Biochemist: The target is a BTB domain-containing protein from Physalacriaceae, possibly just one domain of it: MSSLSRHLPPTMDFTEQPPITTADPPFNDASDLADLVIRTSDNVDFFVHRAFLLLRSPSSFFRHVVYGSHHTEEKGGLPVLEVVEDSATFKSILLFCYPYDTPEFASVEQFSAVGMTLDKYCMDHAFERFIQTVVASPLIMKQPLRVFAVAVANGWKVLGETAARNTLGVPLDGVESDVKELDGISARHLQRLLNYHKRCGKTTQIW

The starting binder is a nanobody, numbered sequentially rather than by an antibody scheme: DVQLVESGGGLVQPGGSLRLSCAASESIASVKWMAWYRQGPGEQRELVAVILLNGVTGYADSVKGRFTISRDNAKNMVYLLMSNLRPEDTAVYYCNRLEEPPWGQGTQVTVSS

Co-folded model of the target and the binder:
Amino acid sequence: MSSLSRHLPPTMDFTEQPPITTADPPFNDASDLADLVIRTSDNVDFFVHRAFLLLRSPSSFFRHVVYGSHHTEEKGGLPVLEVVEDSATFKSILLFCYPYDTPEFASVEQFSAVGMTLDKYCMDHAFERFIQTVVASPLIMKQPLRVFAVAVANGWKVLGETAARNTLGVPLDGVESDVKELDGISARHLQRLLNYHKRCGKTTQIW
Amino acid sequence: DVQLVESGGGLVQPGGSLRLSCAASESIASVKWMAWYRQGPGEQRELVAVILLNGVTGYADSVKGRFTISRDNAKNMVYLLMSNLRPEDTAVYYCNRLEEPPWGQGTQVTVSS
């Protein structure tokens, strides 16, 4: 019998609430003049500076948070804003707003979540940096059909055009072409890609 | 409360430089951040530079590498050094804390050949 159990209320259910944790650097320090806490869906608190959100998201949803005075929760005297995104997604969004190096994306799922969230919050300047990051990423070369499908489903024209060119290096009729991201586009979108491949096939004849 | 008076604007050729000044009526020594905004004709006011109390700075992408914000807390002054100016930098420039009224009258910067 441990002494810890003697101090706990008998009716406490310690499996009920996941603990709130603090984000990794550079978003972990309240004393770094942070003025807002963003709490993600997985209960991670990010200490952020509203000025950087405004610099890269001047017309975004977060502009309204700067003017909001009705907060139901504070942490250390800072207002807490809850968001529906998880901490991995939100960290990437913040890196596009801050004067740090942009994140590298390890998977199509990761960049898709980040891009859709930037779109949702109308973060136009950060979104442009996001597009350039994906265009320069190995993912668009290694998995171009998945990137194409995500881009077309979301109306991201620059990314979609770049990904379509990169699909010329992969077969569209193999087992690896059966990617779930195609569920997000129309058959007409896929037909246009197939026609693009046919036109490029007809033009590759040399000699 | 705190009145902010902008000065140092003027007419300048493309590629030129200007230094804007912002004088505060009260101490800014405890103000977490000070900022410069600009507003072109028919446009919304846009944040272009920020400096935090600890000296960290941030810039809009459109001015990064060309503009430098600084603050002198002892003199209650904020500055914006603008270099390599372009016609699209033409605007009324304002300093402010965090989009907090009242706004000053601003200072006009015109970049024209």

How does it sit?

Structural biologist: All structures and binding effects here are model predictions, not experimental findings. The nanobody covers a largely hydrophobic helical patch. Its Trp33 and Val50 rest on target Ala51, Val56 on target Phe52, and framework Leu47 on target Leu54 and Leu55. CDR2 also reaches target Asp32, Leu33 and His49. Binder Asp61 pairs with target Arg56, while Glu99 in CDR3 meets target Tyr67.

Biochemist: The first trial makes L52F and E99Y in the binder. Leu52, in CDR2, lies against target His49, and Glu99 hydrogen-bonds to target Tyr67. What happens?

Structural biologist: Computed binding goes down, and no reliable pose emerges. The rings may be too bulky, or the glutamate may be missed.

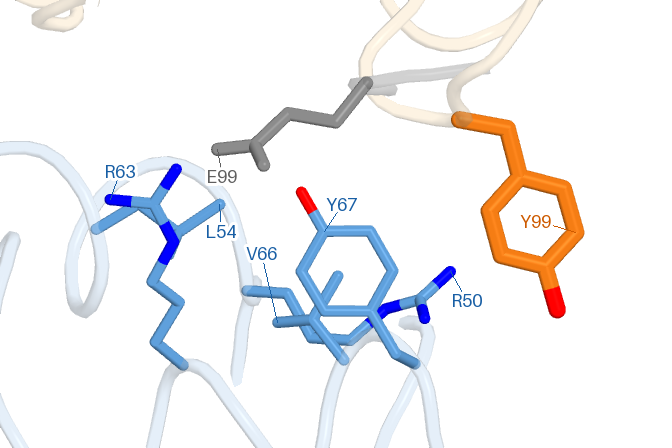
E99Y overlaid on the earlier pose near target Arg63 and Tyr67, with the old side chain gray, the new one orange and target residues blue. Only one of the repeated predictions is pictured each time, with dashes for its possible hydrogen bonds; only those that persist from model to model count as bonds in the text.

Biochemist: What about V56I and G58D in CDR2? Val56 rests on target Phe52, and Gly58 only grazes target Phe52 and Leu55.

Structural biologist: Computed binding goes up sharply, making this the best design so far. Asp58 fits against target Phe52, Leu55 and Pro99 and forms a salt bridge with Arg56. Ile56 only brushes target Phe52, and binder Leu52 leaves target His49. Filling space while pairing charges probably helps, though neither change is tested alone.

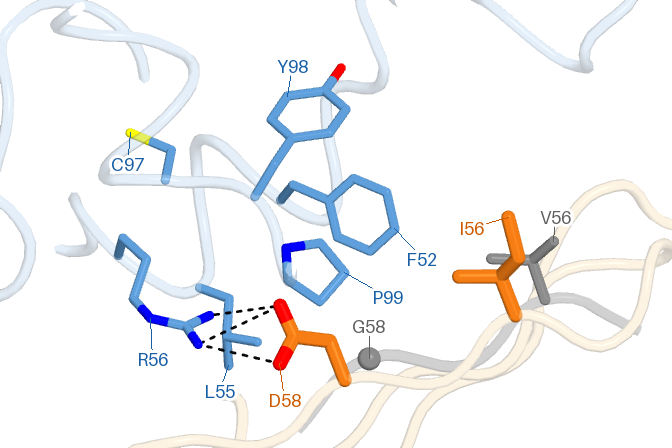
G58D and V56I with target Phe52, Leu55, Arg56 and Pro99.

Biochemist: On that design, take V31T and Y59H. Val31, in CDR1, has no steady contact, and Tyr59, in CDR2, skims target Leu55 and Arg56.

Structural biologist: Computed binding is about level, so neither is kept. Thr31 stays clear of the target and His59 makes the same light contacts, which may explain the tolerance.

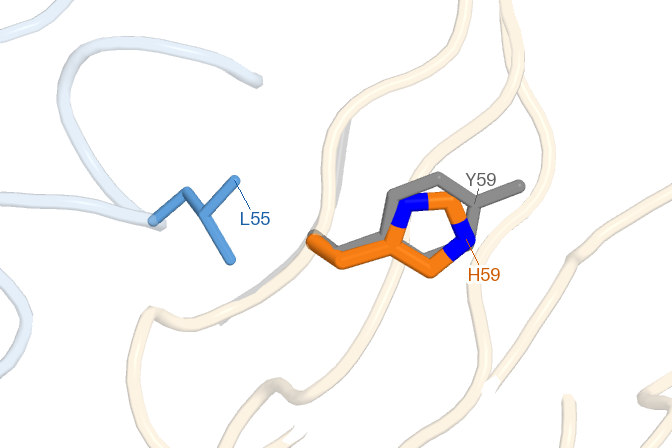
Y59H beside target Leu55.

Biochemist: And D58P with Y59E? That replaces the aspartate paired with target Arg56 and the lightly touching tyrosine beside it.

Structural biologist: There is a large drop in computed binding, with no dependable pose. Proline cannot form the salt bridge and restricts the backbone, but the new glutamate could also contribute.

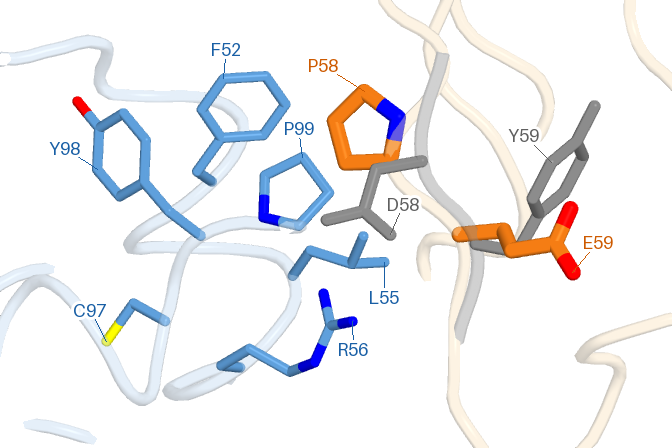
D58P and Y59E overlaid on the earlier pose near target Phe52, Leu55 and Arg56.

Biochemist: In CDR3, consider E99D and E100R. Glu99 now pairs with target Arg63 and hydrogen-bonds to Tyr67, while Glu100 has no lasting contact.

Structural biologist: Computed binding goes down a long way, and the nanobody shifts. Asp99 lands near target Asp35, a like charge, and Arg100 lies on target Leu33. Other contacts form, but binder Lys32, Val50 and Leu52 lose their holds on target Ala34, Ala51 and Phe52, respectively. The shorter acid may fail to reach target Arg63, or the charge reversal next door may favor another placement.

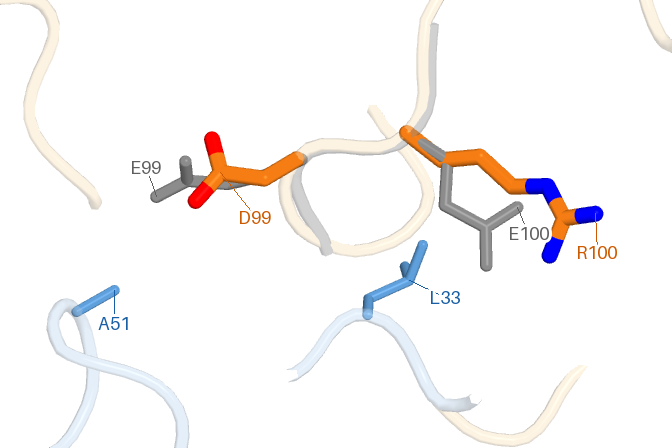
E99D and E100R near target Leu33 and Ala51, with the old binder overlaid on the new pose.

Biochemist: How about T57L with D58P? Thr57, in CDR2, just brushes target Pro99, and Asp58 bridges to target Arg56.

Structural biologist: The model cannot place this variant with confidence, and computed binding falls steeply. Proline at 58 is common to two poor variants, which casts suspicion on it without isolating it.

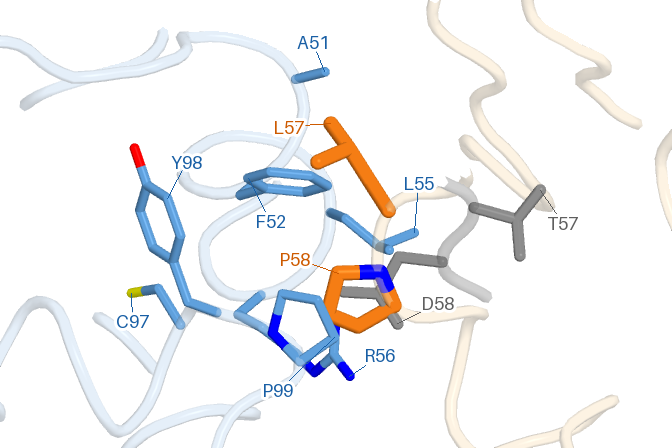
D58P and T57L overlaid on the earlier pose near target Phe52, Arg56 and Pro99.

Biochemist: Suppose the changes are N54I and D58L. Asn54, in CDR2, lies on target Leu33, and Asp58 sits among target Phe52, Leu55, Arg56 and Pro99.

Structural biologist: Computed binding goes far down, leaving no trustworthy pose. Hydrophobic neighbors do not guarantee that hydrophobic replacements fit. Leucine offers target Arg56 no charge partner, and branched isoleucine may distort the CDR2 turn.

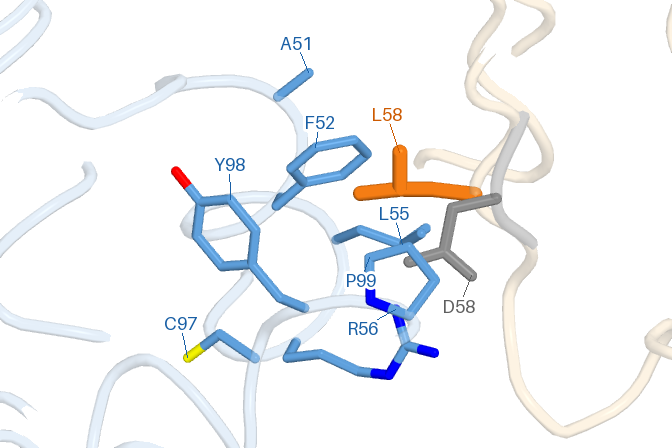
D58L overlaid on the earlier pose near target Phe52, Leu55 and Arg56.

Biochemist: Another trial combines D58G and L98E. Asp58 has its packing and salt bridge, and Leu98, in CDR3, presses against target Arg50, Ala51 and Leu54.

Structural biologist: Computed binding goes up, and this becomes the best design so far. Gly58 only grazes target Phe52 and Leu55, and Glu98 just reaches target Arg50. Elsewhere, binder Leu52 regains target His49, Ile56 settles on target Phe52, and Tyr59 makes a backbone hydrogen bond to target Arg56. CDR2 may seat better, but the contacts do not clearly explain the gain. The salt bridge from 58 is evidently dispensable here.

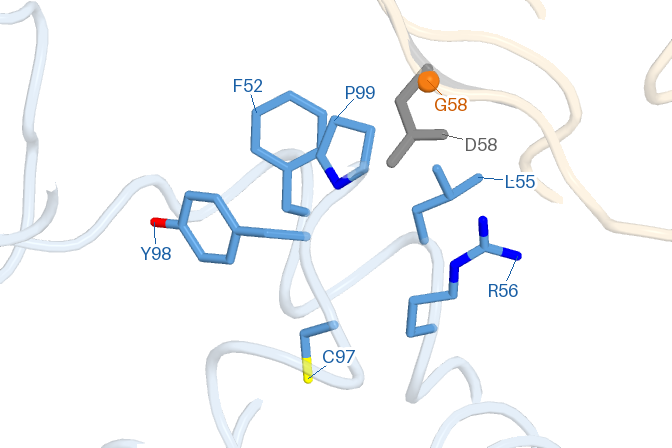
D58G with target Phe52, Leu55, Arg56 and Pro99.

Biochemist: From there, what do L52W and E98A do? Leu52 contacts target His49 and Phe52, and Glu98 lightly touches target Arg50.

Structural biologist: They send computed binding sharply down, and the pose is uncertain. Tryptophan may crowd a space suited to leucine, while alanine removes a charge near target Arg50.

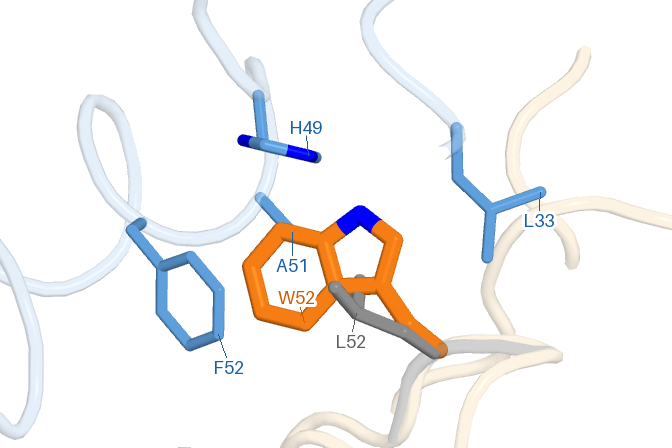
L52W overlaid on the earlier pose near target Leu33, His49 and Phe52.

Biochemist: What about E98F and E99Y? Glu98 skims target Arg50, and Glu99 lies against target Arg63 in a salt bridge.

Structural biologist: A large loss of computed binding follows, without a credible pose. Replacing both acids with rings probably suits this arginine-bearing surface poorly.

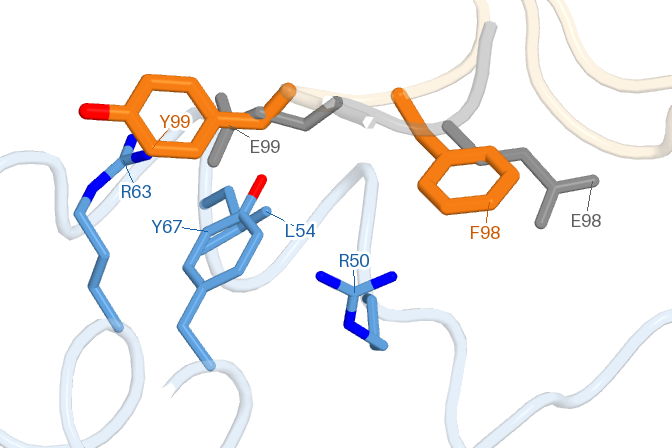
E99Y and E98F overlaid on the earlier pose near target Arg50 and Arg63.

Biochemist: Take E99Y with W33R. Glu99 pairs with target Arg63, and Trp33, in CDR1, covers target Ala51 and Leu54.

Structural biologist: Computed binding drops heavily, and no clear placement is found. Arginine would put a charge on a hydrophobic patch near target Arg50. Still, every variant carrying Tyr99 fares poorly, so W33R cannot take all the blame.

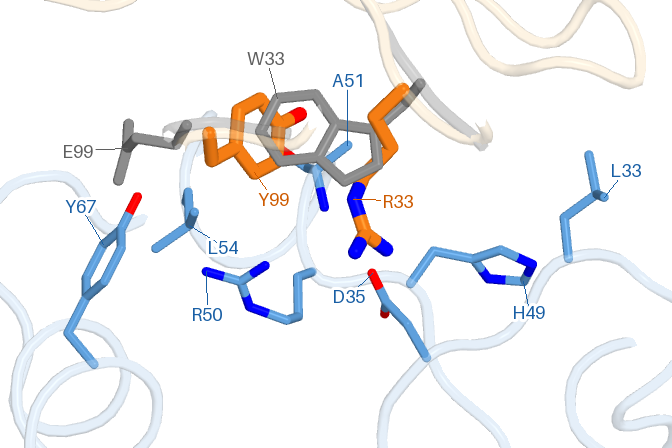
E99Y and W33R overlaid on the earlier pose near target Arg50, Ala51, Leu54 and Tyr67.

Biochemist: And V50T with Y59I? Val50, in CDR2, nestles against target Ala51 and Phe52, and Tyr59 has its backbone hydrogen bond to target Arg56.

Structural biologist: Down goes computed binding, by a wide margin and with no reliable pose. Threonine matches valine's shape but may bury an unpaired hydroxyl. Isoleucine could also disturb the backbone at 59.

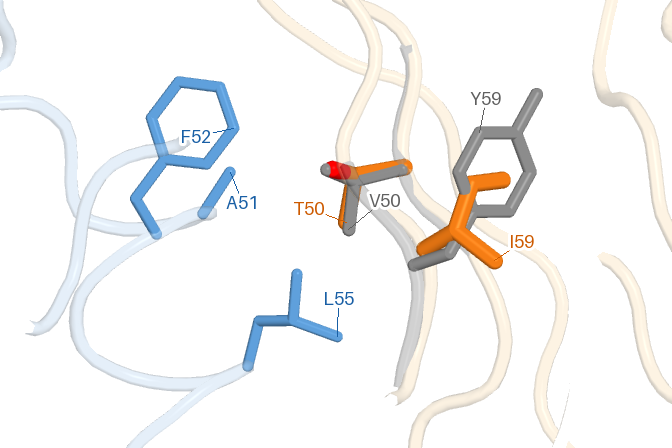
V50T and Y59I overlaid on the earlier pose near target Ala51, Phe52 and Leu55.

Biochemist: How do E98L and E99L fare? They replace the glutamates beside target Arg50 and Arg63.

Structural biologist: Computed binding is much lower, and the model settles on no convincing pose. Earlier designs accommodate Leu98, so losing the acid at 99 is the likelier cause.

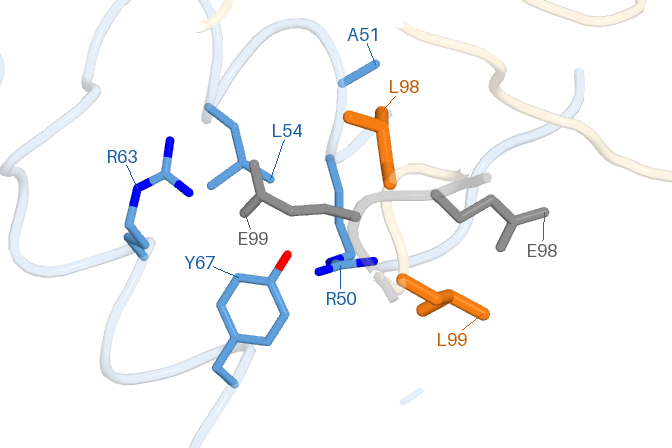
E99L and E98L overlaid on the earlier pose near target Arg50 and Arg63.

Biochemist: Consider L52Y and Y59H. Leu52 touches target His49 and Phe52, and the Tyr59 backbone bonds to target Arg56.

Structural biologist: Computed binding goes down steeply, with the placement unresolved. His59 is tolerated in an earlier trial, which points toward Tyr52. All three aromatic rings tried at 52 appear in poor variants, suggesting limited room.

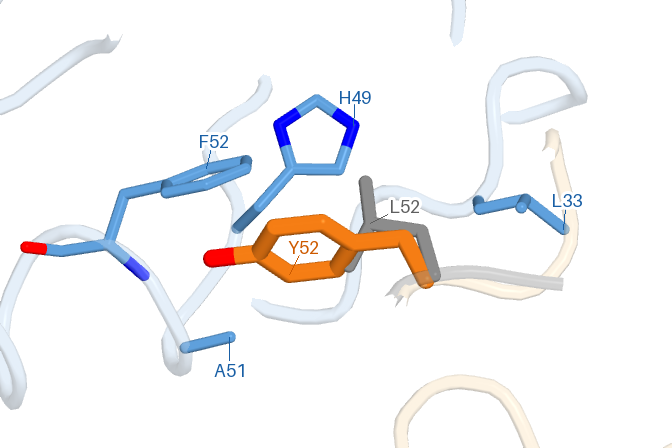
L52Y overlaid on the earlier pose near target His49 and Phe52.

Biochemist: What of N54T and G58R? Asn54 rests on target Leu33, and Gly58 grazes target Phe52 and Leu55.

Structural biologist: The fall in computed binding is large, and no pose is dependable. Arginine would bring bulk and positive charge close to target Arg56. Threonine, branched like the isoleucine tried at 54, may also strain the turn.

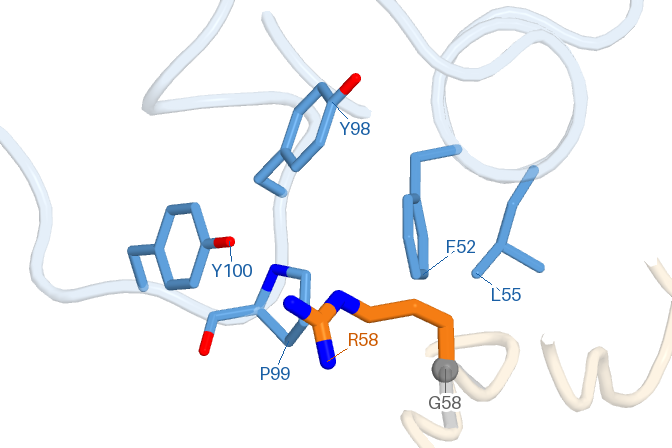
G58R overlaid on the earlier pose near target Phe52, Leu55 and Pro99.

Biochemist: And G58D with Y59H? Gly58 has only those slight contacts, and Tyr59 has the backbone bond to target Arg56.

Structural biologist: Computed binding goes up, giving a new best design so far. Asp58 again fits against target Phe52, Leu55 and Pro99 and pairs with Arg56, while His59 only skims target Leu55 and Arg56. Binder Trp33 gains contact with target Arg50, and Leu52 with target Leu33. The aspartate plausibly helps now that Glu98 is present, though its effect is not separated from that of His59.

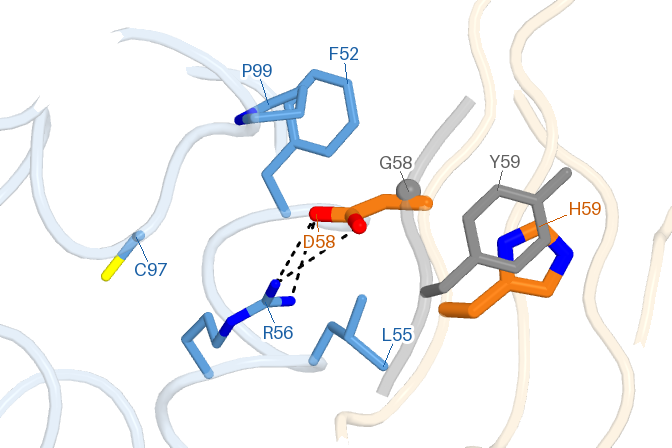
G58D and Y59H with target Phe52, Leu55, Arg56 and Pro99.

Biochemist: Which design is best overall?

Structural biologist: That one, carrying V56I, G58D, Y59H and L98E. Its computed binding is far above the start, and its interface is confidently predicted: DVQLVESGGGLVQPGGSLRLSCAASESIASVKWMAWYRQGPGEQRELVAVILLNGITDHADSVKGRFTISRDNAKNMVYLLMSNLRPEDTAVYYCNREEEPPWGQGTQVTVSS

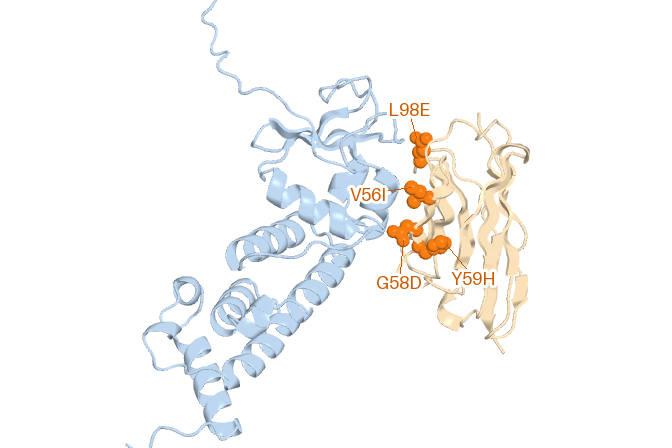
The final complex, with the target pale blue, the binder pale orange and side chains that differ from the start as orange spheres.

Biochemist: So what does this target want from a binder?

Structural biologist: The predictions favor a snug hydrophobic center, with binder Trp33, Leu47, Val50, Leu52 and Ile56 covering target Ala51, Phe52, Leu54 and Leu55. Binder Lys32, Leu53 and Asn54 lie along target Leu33, and Lys32 and Trp33 hydrogen-bond to the target's Ala34 backbone and Asp35, respectively.

Around that center, they favor acids facing arginines: binder Asp58 and Asp61 for target Arg56, and full-length Glu99 for target Arg63. Glycine also serves at 58. Glu98 accompanies a predicted gain, yet ends up near target Asp35, so its role is unclear. Binder Lys64 likewise remains near a like charge, target Arg56.

The predictions disfavor rings at binder position 52, polar replacements at 33 or 50, branching at 54, proline, leucine or arginine at 58, and replacing Glu99. Since every trial pairs two changes, these are patterns across variants rather than verdicts on single residues.